Redesigning a nanobody against a CheY-like chemotaxis protein

The target, a CheY-like chemotaxis protein from Thermonema: MSSFPLYCLIDDDEISNLISATIIQKVTNAQVVTFTRASEALEYLQHTERLPDAIFLDINMPEMNGWEFLEALETLPDAIKDMLQIYMLSSSIDIEDQRKAETYKRVKGYIAKPLSPDKMMTTVASS

The starting nanobody binder, numbered sequentially along its chain: QVQLQESGGGLVQAGGSLRLSCAASGRTSGIRNAGWFRQAPGTEREFVAAIKVGSGSTYYADSVKGRFTISIDKAKNTVYLQMNSLKPEDTAVYYCAAQVLGKNGALQLYWGQGTQVTVSS

Predicted complex (target, then binder):
């Protein structure tokens, strides 16, 4: 059975999620699910029958920011967290944010917003 | 679970107007956001306009601000894009998109098949 990728976007901006999901789906033909709260995404990961092939994660979010989400992932069972690939997708161009992202072993890349088809093609090719 | 069908495209002279419609069917009560995107040959698909169904808040790409207006008729489950002062660079296939609330708070993305808009000089 042919399966399309499943990607998860976590970003408190609903319109940013719509735009990014659009680009991801067109470039990869993936199913895309989005969350506006990181805590809801964590709940989803613990109960879903199919883990996403990658997570695109914003940094600046209320309640639980992207860094706090990454820390919370480490409390999940190995079967879940070892399957996850994380890409930061952020409007921040701060080099310190990029360096901090590199300290997380599950983070495979840092993508500056706005997402573009070229950036998404590069991401898919490197995975 | 949700199907989207665009209509209203066609050929129009520069400076003219068109109104696109996107009719939603299926389980439409869960639609939280809707929008329009466009893609011209040899280019990337780009955002045009979006509306949050609950609040009515609207968002536009800079290239269309002041010329395009997105709106929704909830009774007909239809999203409209009024396009005024059309330019040849507006020529594209226009796609309707909707995000629908699913399980666990996730929003799922649905697309229409597209409608061609051609603006002649």
């Amino acid at each position: 059975m042919s399966s399309f990728p499943l990607y998860c976007l976590i970003d408190d901006d609903e319109i940013s999620n719509l735009i990014s999901a659009t680009i991801i789906q067109k470039v990869t033909n993936a199913q895309v699910v989005t969350f506006t709260r990181a805590s809801e995404a964590l709940e989803y990961l613990q109960h879903t029958e199919r883990l996403p092939d990658a997570i695109f994660l914003d940094i600046n979010m209320p309640e639980m920011n992207g860094w706090e989400f990454l820390e919370a992932l480490e409390t999940l069972p190995d079967a879940i967290k070892d399957m996850l690939q994380i890409y930061m997708l952020s409007s921040s161009i701060d080099i310190e944010d990029q360096r901090k992202a590199e300290t997380y072993k599950r983070v495979k890349g840092y993508i500056a917003k706005p997402l573009s088809p070229d950036k998404m093609m590069t991401t898919v090719a490197s995975s | 679970q949700v199907q989207l069908q665009e209509s209203g495209g066609g050929l129009v002279q520069a400076g003219g107007s068109l109104r696109l419609s996107c009719a939603a069917s299926g389980r439409t009560s869960g639609i939280r956001n809707a929008g329009w995107f466009r893609q011209a040959p040899g280019t990337e698909r780009e955002f045009v306009a979006a509306i949050k169904v609950g609040s009515g808040s609207t968002y536009y790409a800079d290239s269309v601000k002041g010329r395009f207006t997105i709106s929704i008729d909830k009774a007909k489950n239809t999203v409209y894009l009024q396009m005024n002062s059309l330019k040849p660079e507006d020529t594209a296939v226009y796609y309707c998109a909707a995000q629908v609330l699913g399980k666990n708070g996730a929003l799922q993305l649905y697309w229409g098949q597209g409608t061609q808009v051609t603006v002649s000089s």

All structures and binding outcomes here are computed predictions, with no experiments behind them.

Taken on its own, Q99Y is predicted to disfavor binding relative to the starting design. The binder's Q99, in CDR3, rests against L18 on a target helix. With tyrosine there, no reliable complex emerges, perhaps because the ring is too bulky.

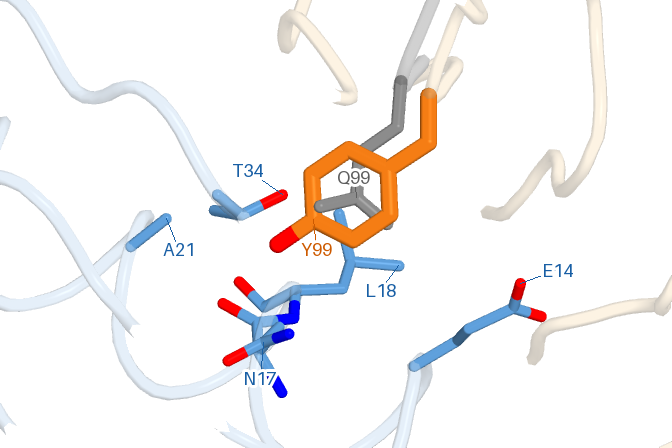
Q99Y near target N17, L18 and T34, with the old side chain gray, the new one orange and target residues blue. Dashes in these pictures mark polar contacts in a single prediction; the description keeps to bonds found in a majority of the models.

If the binder takes on K52R+A106V, the complex is expected to form less readily. K52 in CDR2 touches target I15, while A106 in CDR3 lies against target V33 and F35. Both side chains grow, but the binder's placement becomes uncertain, and neither change can be singled out.

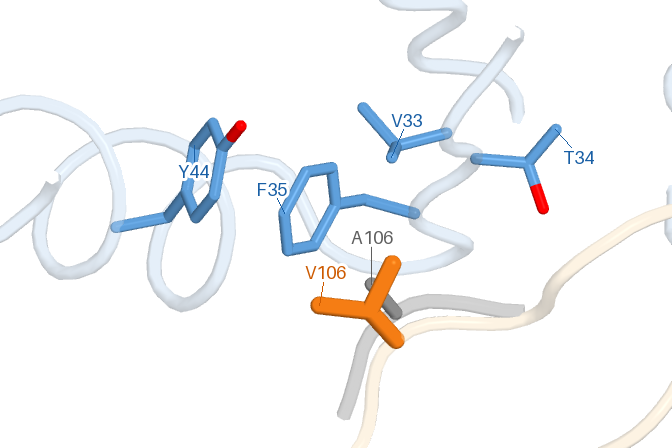
A106V beside target V33, T34, F35 and Y44.

The N33Y variant is predicted to bind less tightly than the starting design. In CDR1, N33 hydrogen-bonds to target E14. Tyrosine probably cannot reproduce that short polar link, and the model finds no convincing fit.

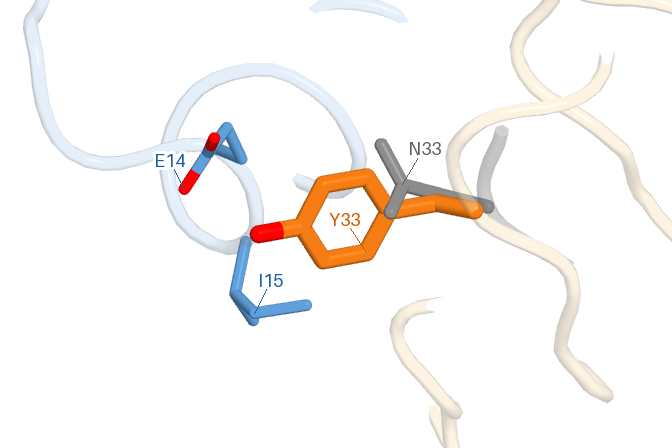
N33Y beside target E14 and I15.

On its own, Q99L strongly favors predicted binding and becomes the current lead. Leucine keeps the contact with target L18 and adds N17 and T34, bridging a helix and a strand. Elsewhere, binder N33 gains a hydrogen bond to the target's E14 backbone, and binder L109 reaches target T22 and Q25. Position 99 seems to suit a greasy side chain smaller than tyrosine.

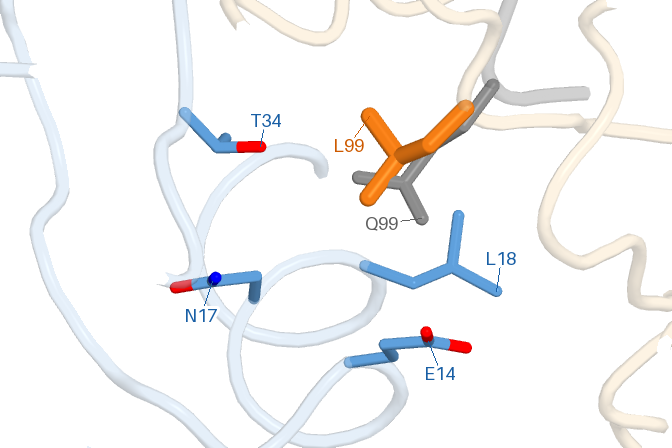
Q99L among target E14, N17, L18 and T34.

With L99Y+L107Y, the complex is expected to form far less readily than with the current lead, and no dependable arrangement appears. The binder gives up its well-seated L99 and alters L107, whose backbone hydrogen-bonds to that of target T34. Tyrosine has already fared poorly at 99, making it the likelier cause.

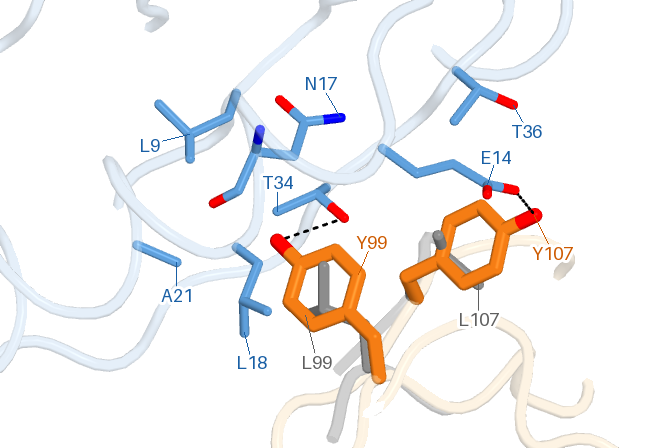
L99Y+L107Y near target N17, L18, T34 and T36.

The G35D+L99Q+L107I variant is predicted to bind far less tightly, with no trustworthy placement. Besides undoing the helpful leucine at 99, it puts a charge in CDR1 where G35 grazes the target's hydrophobic L18, and adds branching next to the backbone link to target T34. Any of these could contribute.

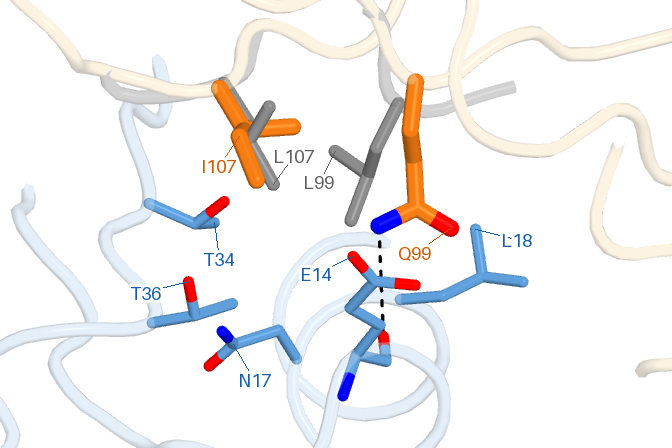
L99Q+L107I near target N17, L18, T34 and T36.

By itself, R32S strongly disfavors predicted binding and leaves the complex unresolved. This CDR1 arginine forms a salt bridge with target E14 in the starting design but only brushes it in the current lead. So faint a contact hardly explains the drop, though a positive charge near that glutamate may still matter.

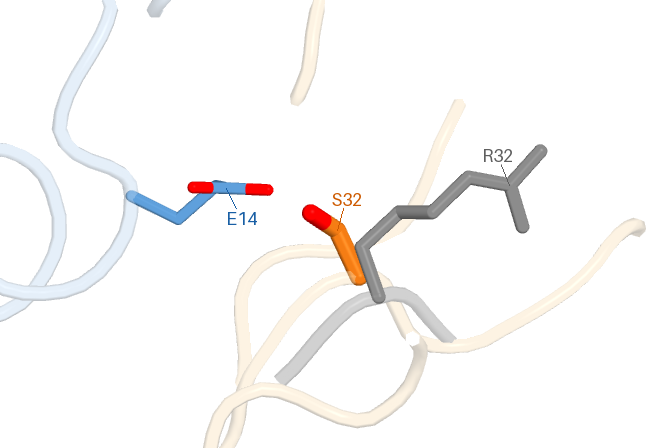
R32S beside target E14.

Given K52L+Y59R, the complex is expected to form more readily, and this design becomes the current lead. Both changes lie in CDR2. L52 touches target E14 and I15, as lysine did. R59 keeps the tyrosine's contact with I15 while adding a salt bridge to target D13 and a hydrogen bond to S16. These new links suggest that arginine helps, although the changes are tested together.

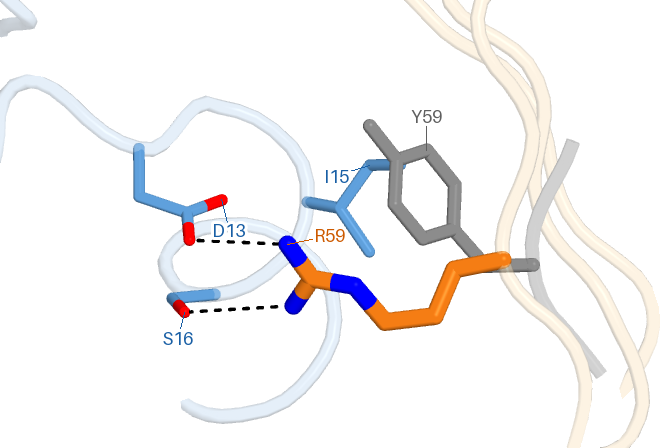
Y59R beside target D13, I15 and S16.

The N104Y variant is predicted to bind more tightly and takes over as the current lead. In CDR3, asparagine touches only target Y44, whereas tyrosine also reaches H47 and T48. Its broad ring plausibly covers more of this second target helix.

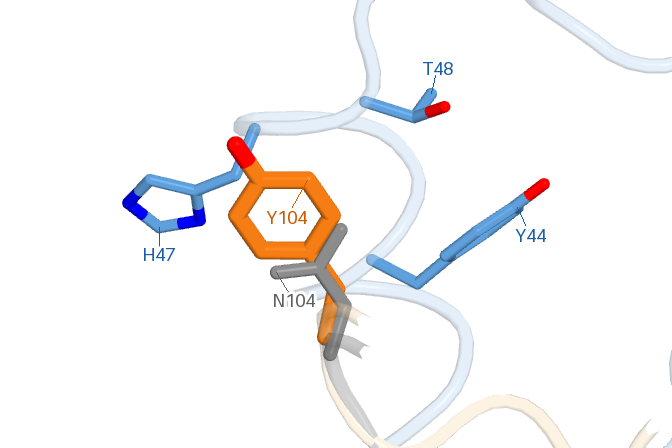
N104Y beside target Y44, H47 and T48.

Taken alone, Q108E appears binding-neutral in the model, so the current lead stays. Either side chain at this CDR3 position merely skims target V32 and V33, which may be why the added charge matters little.

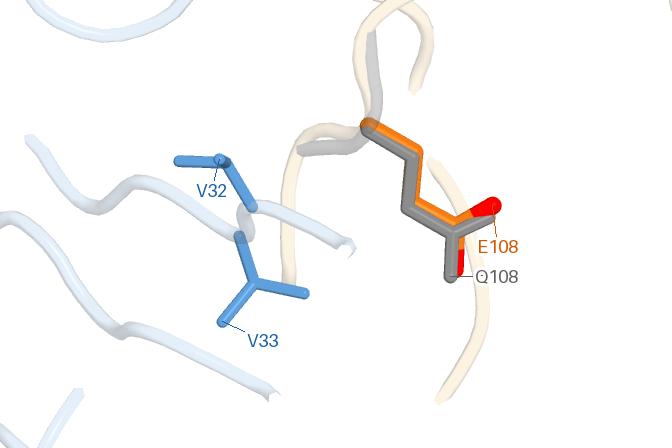
Q108E near target V32 and V33.

If the binder undergoes Y104F, the complex is expected to form about as readily, and the change is not kept. Phenylalanine meets the same target residues, Y44, H47 and T48, suggesting that the hydroxyl is dispensable.

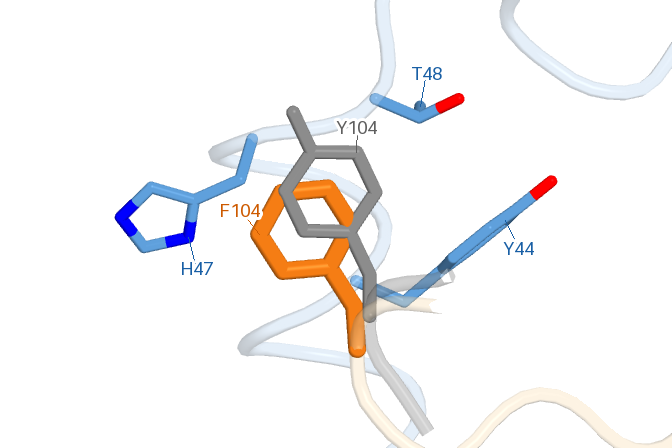
Y104F beside target Y44, H47 and T48.

The Y104L+A106K+L107Y variant is predicted to bind about as tightly as the current lead, which stays. L104 loses the ring's contacts and only grazes target F35 and E40. K106 retains alanine's contacts with target V33, F35 and Y44, while Y107 keeps the backbone bond and adds contact with target T34 and T36. Binder N33 also shifts its hydrogen bond off the E14 backbone and leaves target L18. Gains and losses may cancel.

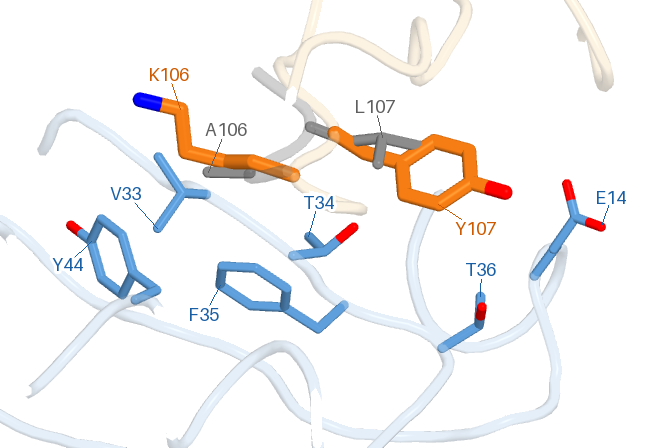
A106K+L107Y near target V33, T34, F35, T36 and Y44.

On its own, G105A looks neutral for predicted binding and is set aside. This CDR3 glycine lightly touches target T34 and F35. Alanine meets target E40 instead, but a methyl group probably gains little against a charged residue.

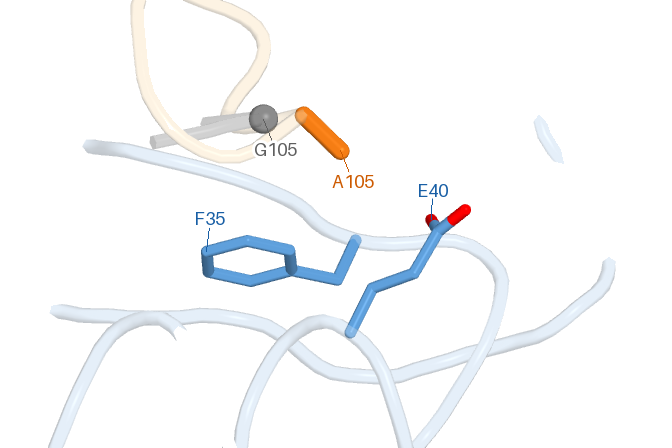
G105A beside target F35 and E40.

With R59Y+K103G, the complex is expected to form less readily. Tyrosine at 59 still touches target I15 but loses the links to D13 and S16, while position 103 in CDR3 remains marginal to target Y44. Binder Y104 picks up target E43, but binder N33 and A50 lose contacts with the E14 to L18 stretch. Removing the arginine seems the likelier cause.

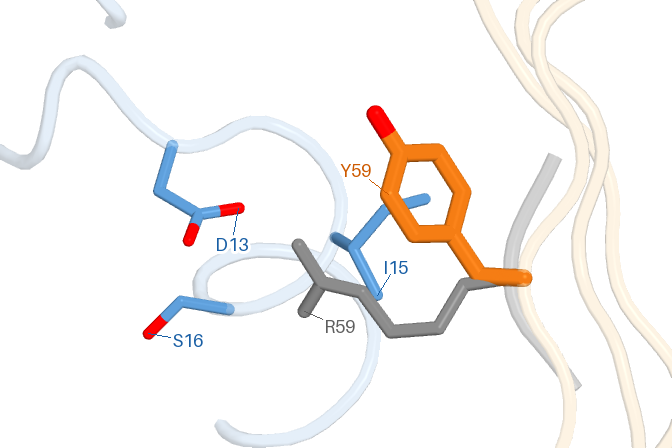
R59Y beside target D13, I15 and S16.

The K103L+L109V variant is predicted to bind far less tightly. In CDR3, L109 spans target A21, T22 and Q25, but the shorter valine reaches only A21. Position 103 loses its faint touch on target Y44, and binder L99 slips away from target T34. Lost coverage at 109 is a plausible explanation, though it is not isolated.

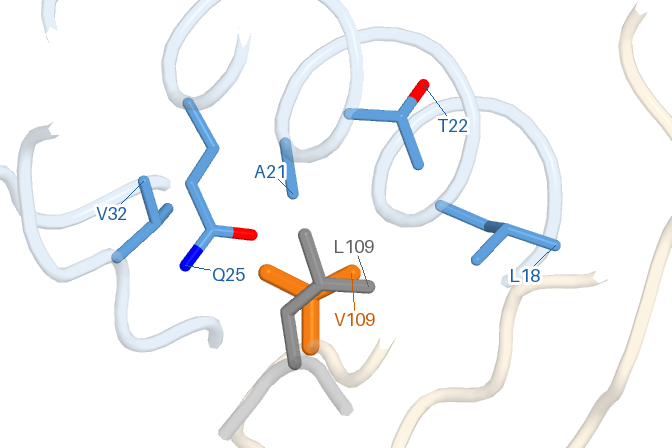
L109V near target A21, T22 and Q25.

Taken together, A98E+Y104V strongly disfavors predicted binding, with no credible complex. Glutamate introduces charge and bulk in CDR3 where A98 just brushes target L18, and valine removes the ring lying on target Y44, H47 and T48. An earlier design tolerated leucine at 104 alongside other changes, so suspicion leans toward the glutamate.

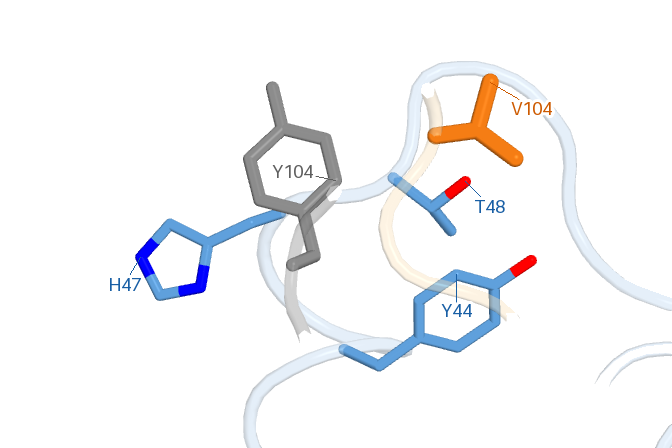
Y104V laid onto the earlier design's pose, beside target Y44, H47 and T48.

If the binder undergoes L52I+L107S+Q108E, the complex is expected to form more readily, making this the current lead. I52 still touches target E14 and I15, S107 preserves the backbone bond to target T34, and E108 only skims target Q31, V32 and V33. The binder's framework R45 no longer sits close to the similarly charged target K26, which may ease repulsion. Q108E was neutral alone, and the contacts otherwise say little about which change helps.

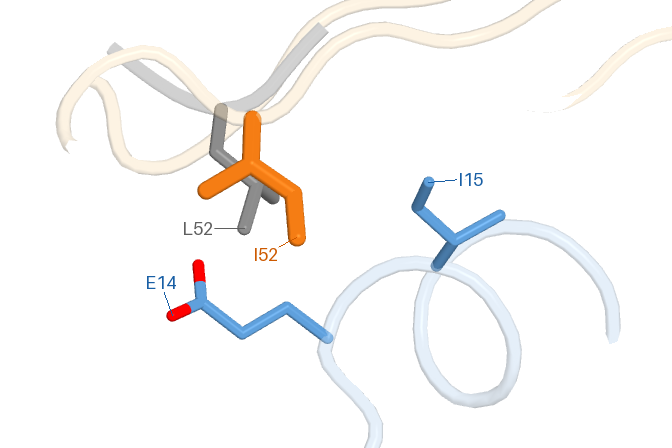
L52I beside target E14 and I15.

That design is the best overall, carrying K52I+Y59R+Q99L+N104Y+L107S+Q108E, and its predicted binding is far better than the starting design's: QVQLQESGGGLVQAGGSLRLSCAASGRTSGIRNAGWFRQAPGTEREFVAAIIVGSGSTRYADSVKGRFTISIDKAKNTVYLQMNSLKPEDTAVYYCAALVLGKYGASELYWGQGTQVTVSS

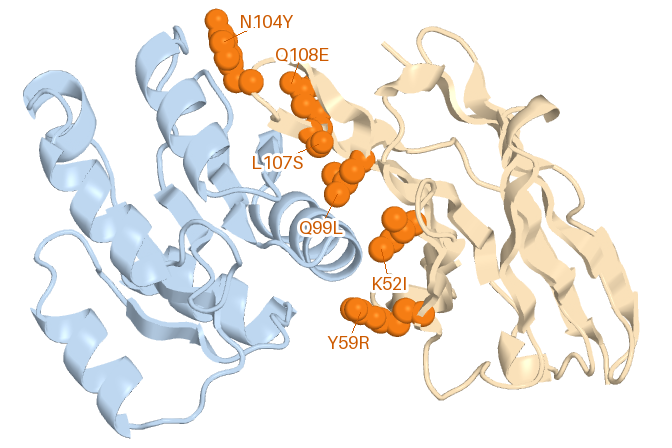
The final complex, with the target pale blue, the binder pale orange and side chains that differ from the start as orange spheres.

The predictions favor a binder that covers the target's helix from E14 to Q25 with hydrophobic side chains. Leucine at binder position 99, against target N17, L18 and T34, gives the largest single gain. Binder L109 and the framework's F37, F47 and W111 cover the rest of that face, while A50 and I52 meet target I15. At the acidic end, the favored binder residues are R32 for target E14, R59 for target D13, and the small, polar N33 for the E14 backbone.

Beyond that helix, the predictions favor an aromatic ring at binder position 104 against target Y44 and H47, and a backbone hydrogen bond from 107 to target T34, which leucine, tyrosine and serine all maintain. They argue against tyrosine at 33 or 99 and serine at 32. More tentatively, since these changes came with others, they discourage shortening L109 or placing acidic residues at 35 or 98, next to the target's L18.